Researcher: The site on this Ostreococcus CBS domain-containing protein is mostly helical, with oily and aromatic side chains lying beside charged ones. How can a small binder cover such a surface without stranding polar groups away from water?

The target sequence is MVPTCRDFMTPARACITATTDDTIESVVHALAYDGVGCVCVLDAGKPVGVVTKADALEWWLEKLPMDCACGAVANKAVIQASPWMTRDEVSAVLMRNRVHHVAVTDRDGVFVGLVSAWDIAREVGRAYELPFWQEFFERVRQPRLRGSRPTRSSAPAA

The starting minibinder is MSAYEIFMAALADILVGYDPSDGDEAKYLRKIIKELEKLAKHAGPSDRRYIERQRELLRYILEDMDEDDKKAVSEFAQEKAEEFAKKEKKQ

Co-folded model of the target and the binder:
């Protein structure tokens, strides 16, 4: 009855993800060109990092080699949520941890989706039927991926 | 005036002086929240509830979104406030 993360999260199939062996260049490329706010780094399906544009900027400033494996530099504690958490519960997780994205994991720790502040705000606009916000979230590009099967080999710049 | 029109008028009043080069988009969002608080105090129950829902969502944006997201909201709100102000003048 009450919506939970399963109902409003970006599902894993719609997220841009990376494995620990992917290069930081490929992660930076996804952040720069694929319209996503973050990339979730997985080890055997389990999140080991959530990389934002700010993280990528730090990598650039530290002059890390672009062929460096992202698993070597993405080892931040991943804030996680349950698929059954309500909007209010996951919002508290974001606020308490001062993060803008939370990985949603099943009982085995497997990545099943992502909740961003955008997802929460969109759900509030939907639940209260707020036309201004519904139009905003429909029209303004959100930091999430295009489609369910992103291609790494065929996307031109622009 | 409907609650939606009250909300749009508050956007127009605050954003008439919007300067994208200011660099502090959260300032404008905070001003809108304050104006909506004043308007809600004297609104009827249904209008008050609608206004308070707008305030709640703006607070999520201020506390939970990064600065680029806040800028996107402010720019969209300015665009809509200008549209509302133009329509209001024609009446």
């Amino acid at each position: 009855m009450v919506p939970t993360c399963r109902d409003f999260m970006t599902p894993a199939r719609a997220c841009i993800t990376a494995t620990t062996d992917d290069t930081i260049e490929s992660v930076v490329h996804a952040l720069a060109y694929d319209g996503v706010g973050c990339v979730c780094v997985l080890d055997a399906g389990k999140p080991v990092g959530v990389v934002t544009k700010a993280d990528a900027l730090e990598w650039w400033l530290e002059k890390l080699p672009m062929d460096c494996a992202c698993g070597a530099v993405a080892n931040k504690a991943v804030i996680q949520a349950s698929p059954w958490m309500t909007r209010d519960e996951v919002s508290a997780v974001l606020m308490r941890n001062r993060v803008h994205h939370v990985a949603v994991t099943d009982r085995d720790g497997v990545f099943v989706g992502l909740v961003s502040a955008w997802d929460i705000a969109r759900e509030v606009g939907r639940a209260y039927e707020l036309p201004f916000w519904q139009e905003f979230f429909e029209r303004v590009r959100q930091p999430r991926l295009r489609g369910s099967r992103p291609t790494r080999s065929s996307a031109p710049a622009a | 005036m409907s609650a939606y029109e009250i909300f749009m008028a508050a956007l127009a009043d605050i954003l008439v002086g919007y300067d994208p080069s200011d660099g502090d988009e959260a300032k404008y969002l905070r001003k809108i929240i304050k104006e909506l608080e004043k308007l809600a105090k004297h609104a009827g129950p249904s209008d008050r509830r609608y206004i308070e829902r707008q305030r709640e969502l703006l607070r999520y944006i201020l506390e939970d979104m990064d600065e680029d997201d806040k800028k996107a909201v402010s720019e969209f709100a300015q665009e809509k406030a200008e549209e509302f102000a133009k329509k209001e003048k024609k009446q």

Modeller: We can compare substitutions, each round building on the working design, the best so far. All structures and binding effects here are computed, not measured, and may be mistaken.

Researcher: What comes of Y4N, I61F and D68E in the binder?

Modeller: The variant is predicted to bind far worse, with no reliable placement. Of the original residues, only Ile61 in helix 3 has a steady partner, target Trp133. A phenyl ring may crowd it, though the substitutions aren't separated.

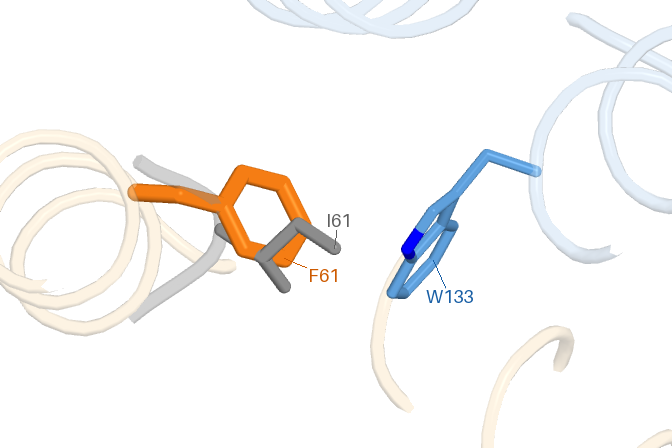
I61F overlaid on the earlier pose beside target Trp133, with the old side chain gray, the new orange and the target's residues blue. Only one of the repeated predictions is pictured each time, with dashes for its possible hydrogen bonds; the text follows the consensus of the predictions, so the two can differ.

Researcher: And F7N, R53N and A77N?

Modeller: The modelled interaction gets far weaker, and its geometry is uncertain. Binder Phe7 in helix 1 and Ala77 in helix 4 originally meet target Phe132, while Arg53 lies against target Tyr128 and Leu130. Small polar amides probably cover these surfaces poorly.

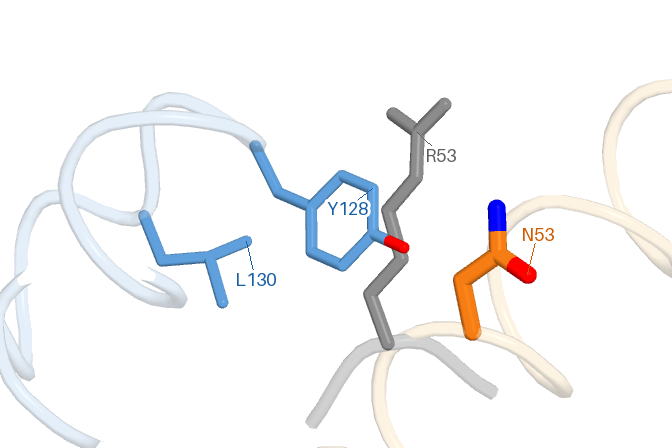
R53N overlaid on the earlier pose, with target Tyr128 and Leu130.

Researcher: What about F7E, L11G and D66L?

Modeller: Predicted binding is far worse, with no dependable pose. Binder Phe7 and Leu11 both cover target Phe132, so a charge and a missing side chain plausibly undo that cover. Loop residue Asp66 has no steady contact to lose.

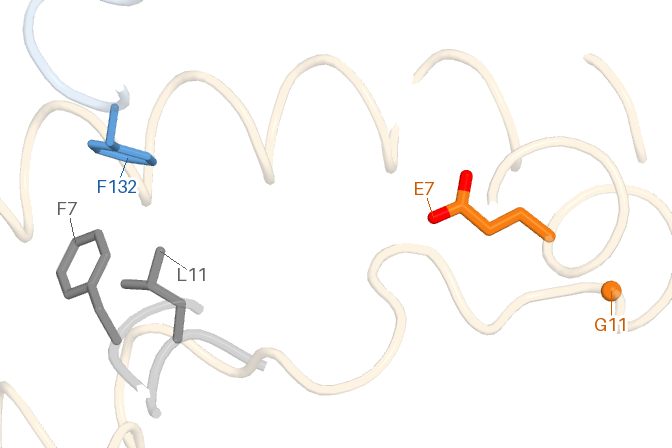
F7E and L11G overlaid on the earlier pose, with target Phe132.

Researcher: How do L57F, Y60N and F76L fare?

Modeller: They are predicted to bind far worse, leaving the placement unresolved. Binder Leu57 ordinarily nestles among target Ala121, Val124 and Trp133, where a ring may fit badly. Tyr60 only grazes target Ser91, but Phe76 spans target Phe132, Glu135, Phe136 and Arg139, perhaps too broad a patch for leucine.

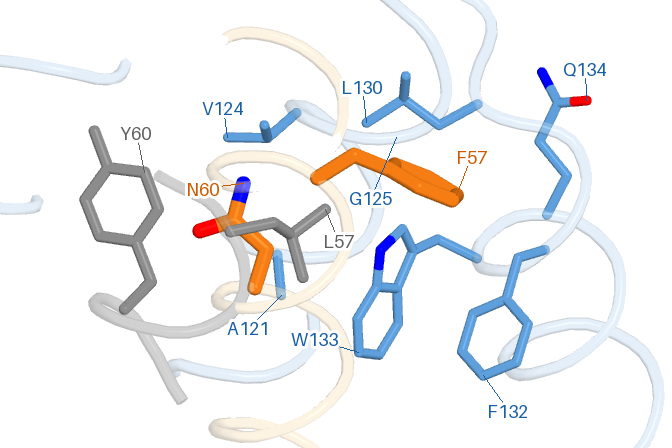
L57F and Y60N overlaid on the earlier pose, with target Ala121, Val124 and Trp133.

Researcher: What happens with R53E, Q54M and A72G?

Modeller: The modelled interaction gets weaker, and the binder sits differently. Its Gln54 hydrogen bond to target Trp133 gives way to methionine against target Val124. Position 53 leaves target Tyr128 and Leu130, and position 72 leaves target Phe136. That hydrogen bond may help orient helix 3.

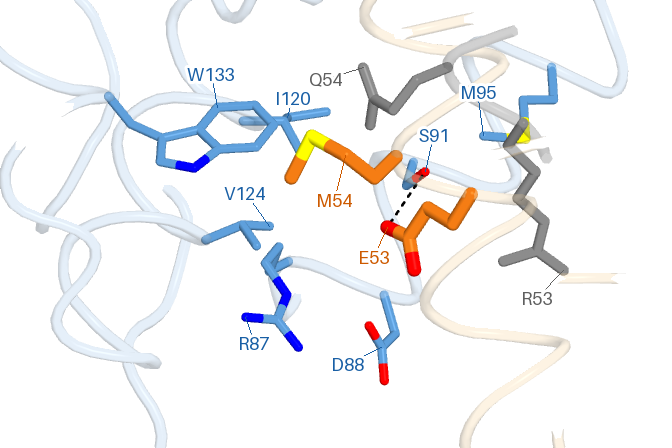
R53E and Q54M, with the old binder overlaid on the new pose, near target Met95, Val124 and Trp133.

Researcher: And L58V, V73L and S74L?

Modeller: This variant is predicted to bind better and becomes the working design. In helix 4, Leu73 retains valine's partners, target Trp133 and Phe136, and also reaches Phe132. That reach is a plausible cause, though not isolated. Binder Val58 still meets Trp133, Leu74 has no steady partner, and Ala72 loses Phe136.

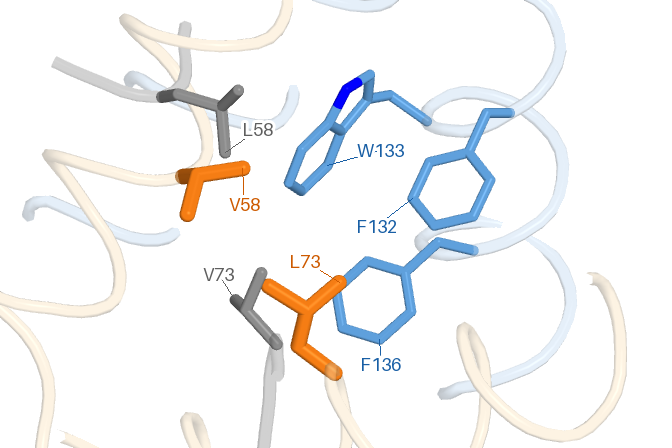
V73L and L58V with target Phe132, Trp133 and Phe136.

Researcher: What do F7Q, V58T and A77R do?

Modeller: The modelled interaction becomes far weaker, with no trustworthy arrangement. All three put polar groups where nonpolar ones touch target Phe132 or Trp133, and burying them there is probably costly.

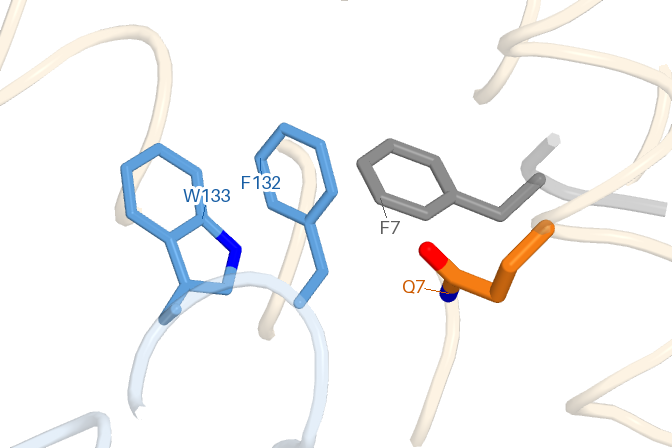
F7Q overlaid on the earlier pose, with target Phe132 and Trp133.

Researcher: How about Y50F, L57M and Y60F, all in helix 3?

Modeller: They are predicted to bind worse. Phe50 keeps target Leu130, and Met57 adds target Phe137. Position 60 loses its hydrogen bond to target Ser91 and trades target Ala121 for Ala117. Methionine's flexibility might cost something, but the contacts don't settle the cause.

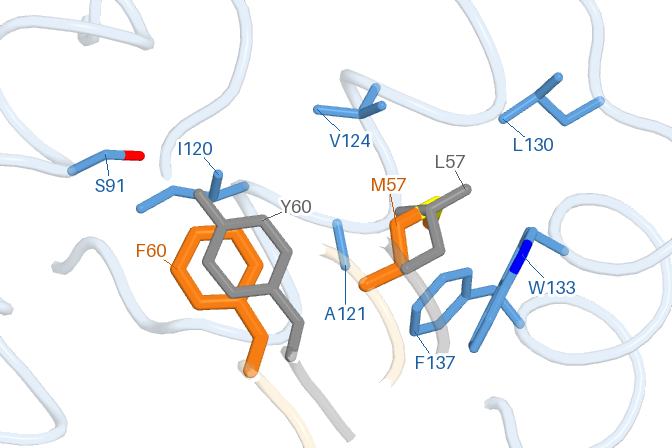
L57M and Y60F with target Ser91, Ile120, Ala121 and Phe137.

Researcher: And E56Q, L57F and E63V?

Modeller: Predicted binding is far worse. Phe57 adds target Leu130 and Phe137, yet binder Tyr50 loses Leu130 and Tyr60 loses target Ile120. Positions 56 and 63 give up only faint contacts. The larger ring may gain its contacts at its neighbours' expense.

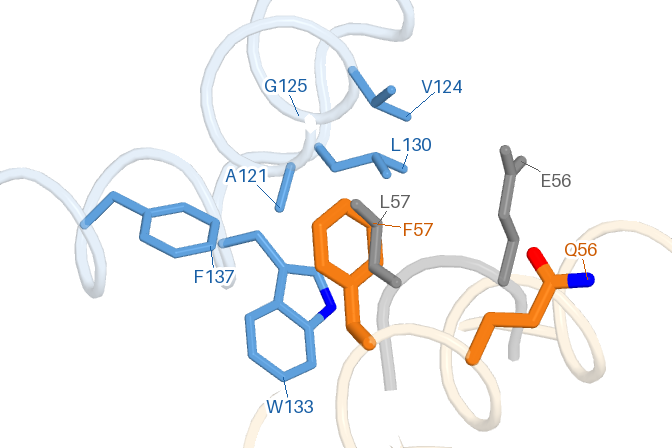
L57F and E56Q with target Val124, Leu130, Trp133 and Phe137.

Researcher: What follows from Q54M, E63A and A77L?

Modeller: The modelled interaction gets far weaker, and no pose is convincing. Methionine cannot reproduce Gln54's amide hydrogen bond to target Trp133, and Leu77 may crowd target Phe132. The original Glu63 merely brushes target His100.

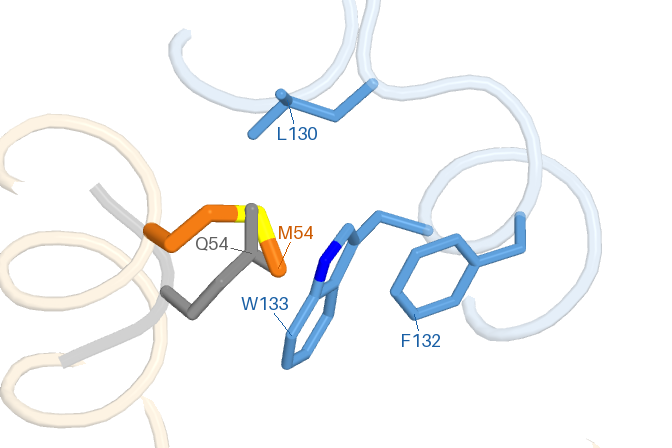
Q54M with target Leu130, Phe132 and Trp133.

Researcher: And L57F, L73F and F76M?

Modeller: That combination is predicted to bind far worse, without a reliable placement. All three positions stay hydrophobic, suggesting that shape matters around target Phe132, Trp133 and Phe136.

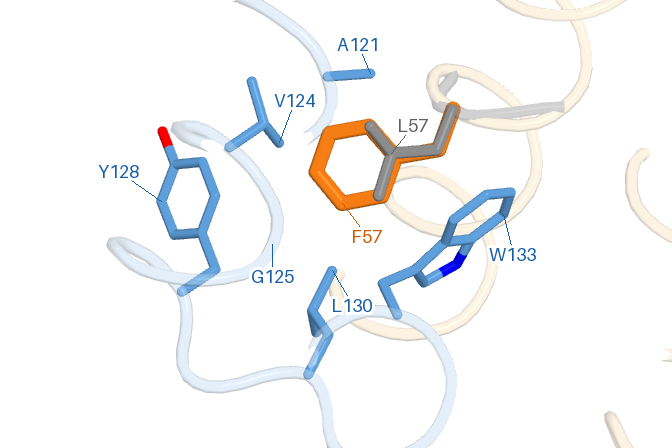
L57F overlaid on the earlier pose, with target Ala121, Val124 and Trp133.

Researcher: What about L11F, E63S and F76K?

Modeller: The modelled interaction is far weaker, its geometry unresolved. Lys76 would replace a broad ring with a positive charge near target Arg139, and Phe11 adds bulk beside target Phe132. Either could be responsible.

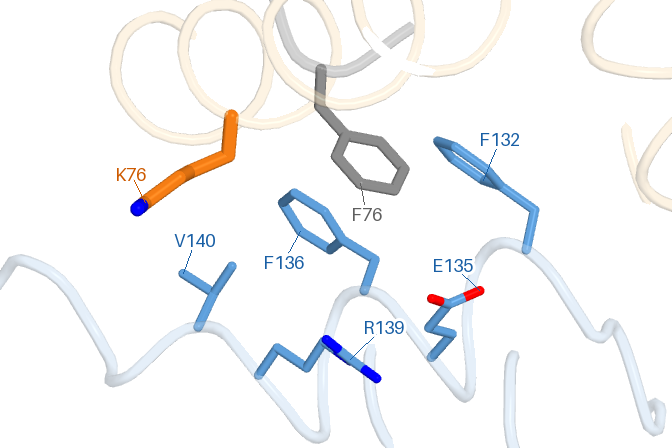
F76K with target Phe132, Glu135, Phe136, Arg139 and Val140.

Researcher: How do E52K and D64N fare?

Modeller: The pair is predicted to bind better, and both helix 3 substitutions carry forward. Lys52 has no steady partner. Asn64 keeps the backbone hydrogen bond to target His100 but loses target Ala117. Elsewhere, binder Tyr4 and Met8 gain target Phe132, and Tyr50 gains target Pro131. Reduced negative charge may help the binder settle, but the local contacts don't explain the gain.

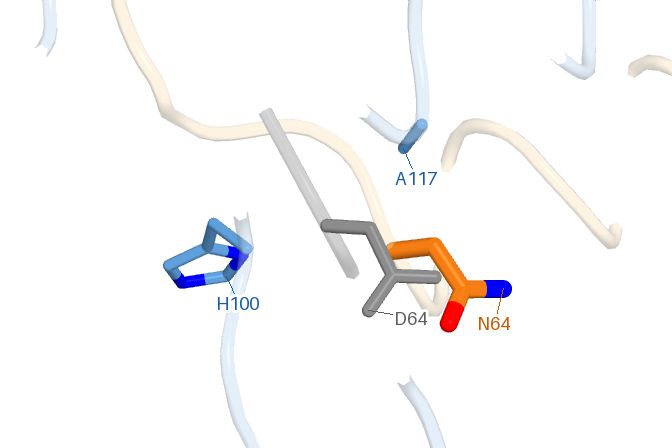
D64N with target His100 and Ala117.

Researcher: And R53K, D66H and F76L?

Modeller: Predicted binding is far worse, with no dependable pose. In the working design, Arg53 touches target Tyr128, Asp66 forms a salt bridge with target Arg144, and Phe76 extends to target Val140. Losing the loop's charge and shrinking position 76 could both hurt.

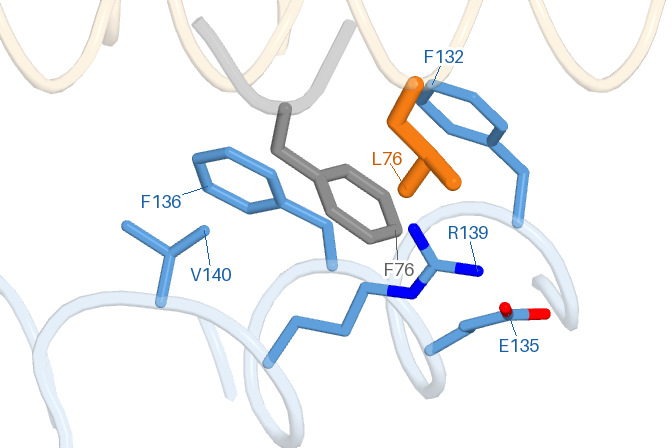
F76L with target Phe132, Glu135, Phe136, Arg139 and Val140.

Researcher: What comes of F7I, R53N and D66Y?

Modeller: The modelled interaction gets weaker. Binder positions 7 and 11 both lose target Phe132, and position 66 exchanges its salt bridge for contact with target His100. Asn53 touches target Tyr128 and Leu130, so the other substitutions look likelier causes.

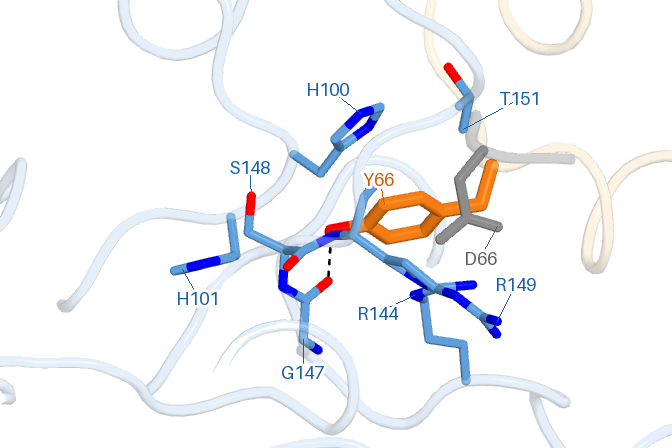
D66Y with target His100 and Arg144.

Researcher: And R53Q, L57A and V58L?

Modeller: These are predicted to bind far worse. Ala57 retains target Trp133 but no longer reaches Ala121 or Val124, probably leaving a hollow. Binder Tyr4 and Met8 also lose target Phe132, whereas Gln53 and Leu58 keep their positions' partners.

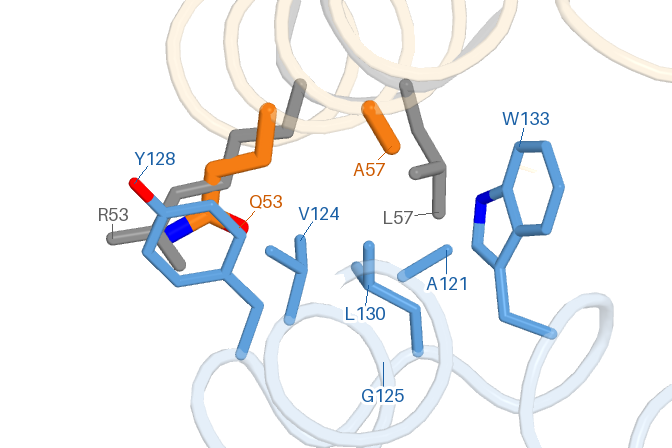
L57A and R53Q with target Ala121, Val124, Tyr128 and Trp133.

Researcher: What do D69G and L73Y do?

Modeller: The modelled interaction gets far weaker. Gly69 only skims target Trp118, against which aspartate rests, and glycine may loosen helix 4. Tyr73 keeps leucine's aromatic partners, but its bulk may shift the binder: Tyr4, Tyr50 and Phe76 lose target Phe132, Pro131 and Val140, respectively.

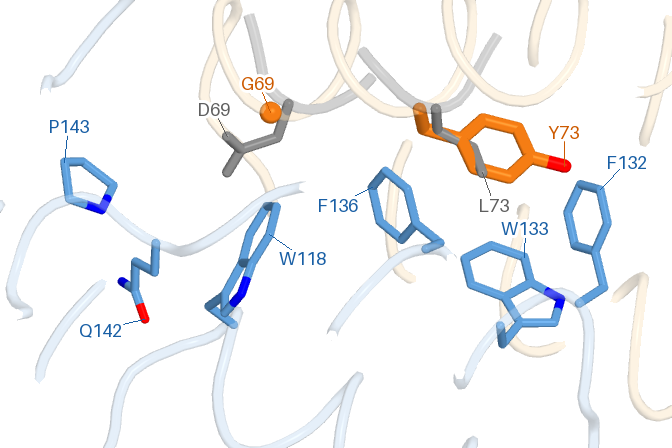
L73Y and D69G with target Trp118, Phe132, Trp133 and Phe136.

Researcher: How about Y4L, Q54N and Y60F?

Modeller: The variant is predicted to bind better and becomes the working design. Asn54 keeps the hydrogen bond to target Trp133 while releasing Leu130. Phe60 holds target Ala117 and Ile120 but not Ala121, and Leu4 only grazes target Pro131 and Phe132. Binder Glu56 also loses a hydrogen bond to target Tyr128. Tyr60 has no hydrogen bond to the target going into this round, so its hydroxyl may be dispensable, but the contacts leave the gain unexplained.

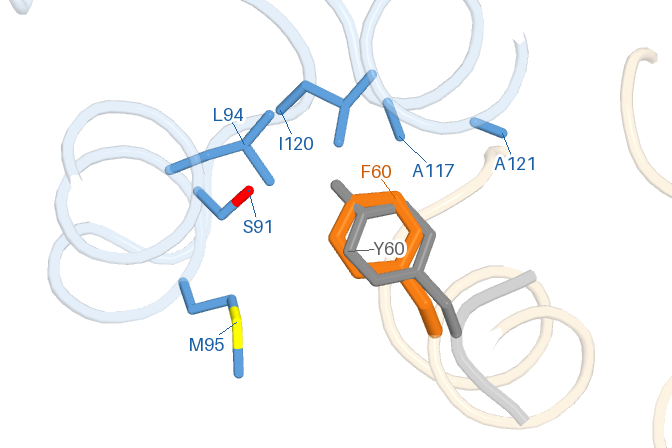
Y60F with target Ser91, Ala117, Ile120 and Ala121.

Researcher: Which design is best overall?

Modeller: The one combining L58V, V73L, S74L, E52K, D64N, Y4L, Q54N and Y60F. It is predicted to bind far better than the start, with a confidently modelled interface.

Its sequence is MSALEIFMAALADILVGYDPSDGDEAKYLRKIIKELEKLAKHAGPSDRRYIKRNRELVRFILENMDEDDKKALLEFAQEKAEEFAKKEKKQ

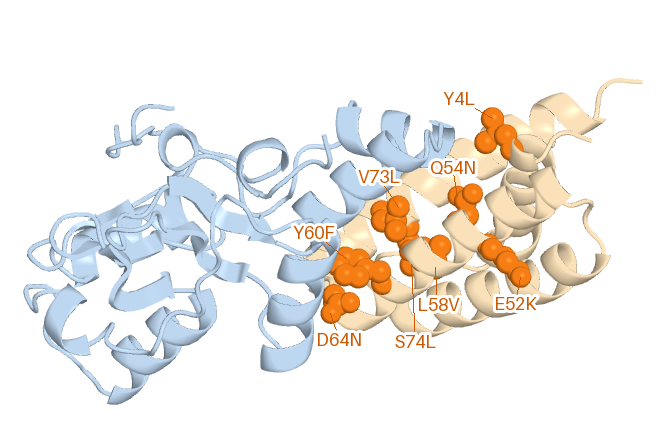
The final complex, with the target pale blue, the binder pale orange and side chains differing from the start as orange spheres.

Researcher: What does this target want from a binder?

Modeller: The predictions favor closely fitted nonpolar cover for target Phe132, Trp133 and Phe136. Binder Phe7, Met8, Leu11 and a small Ala77 surround the first, Val58 and Ile61 meet the second, and Leu73 touches all three, with Phe76's broad ring alongside. They also favor leucine at binder position 57, an amide at 54 for hydrogen bonding to target Trp133, and a backbone hydrogen bond from 64 to target His100.

Because substitutions come in groups, individual preferences remain inferences. Still, the predictions argue against polar residues at binder positions 7 and 77, rings at 57, 61 or 73, shrinking Leu57, replacing Phe76, and putting glycine into the contacting helices.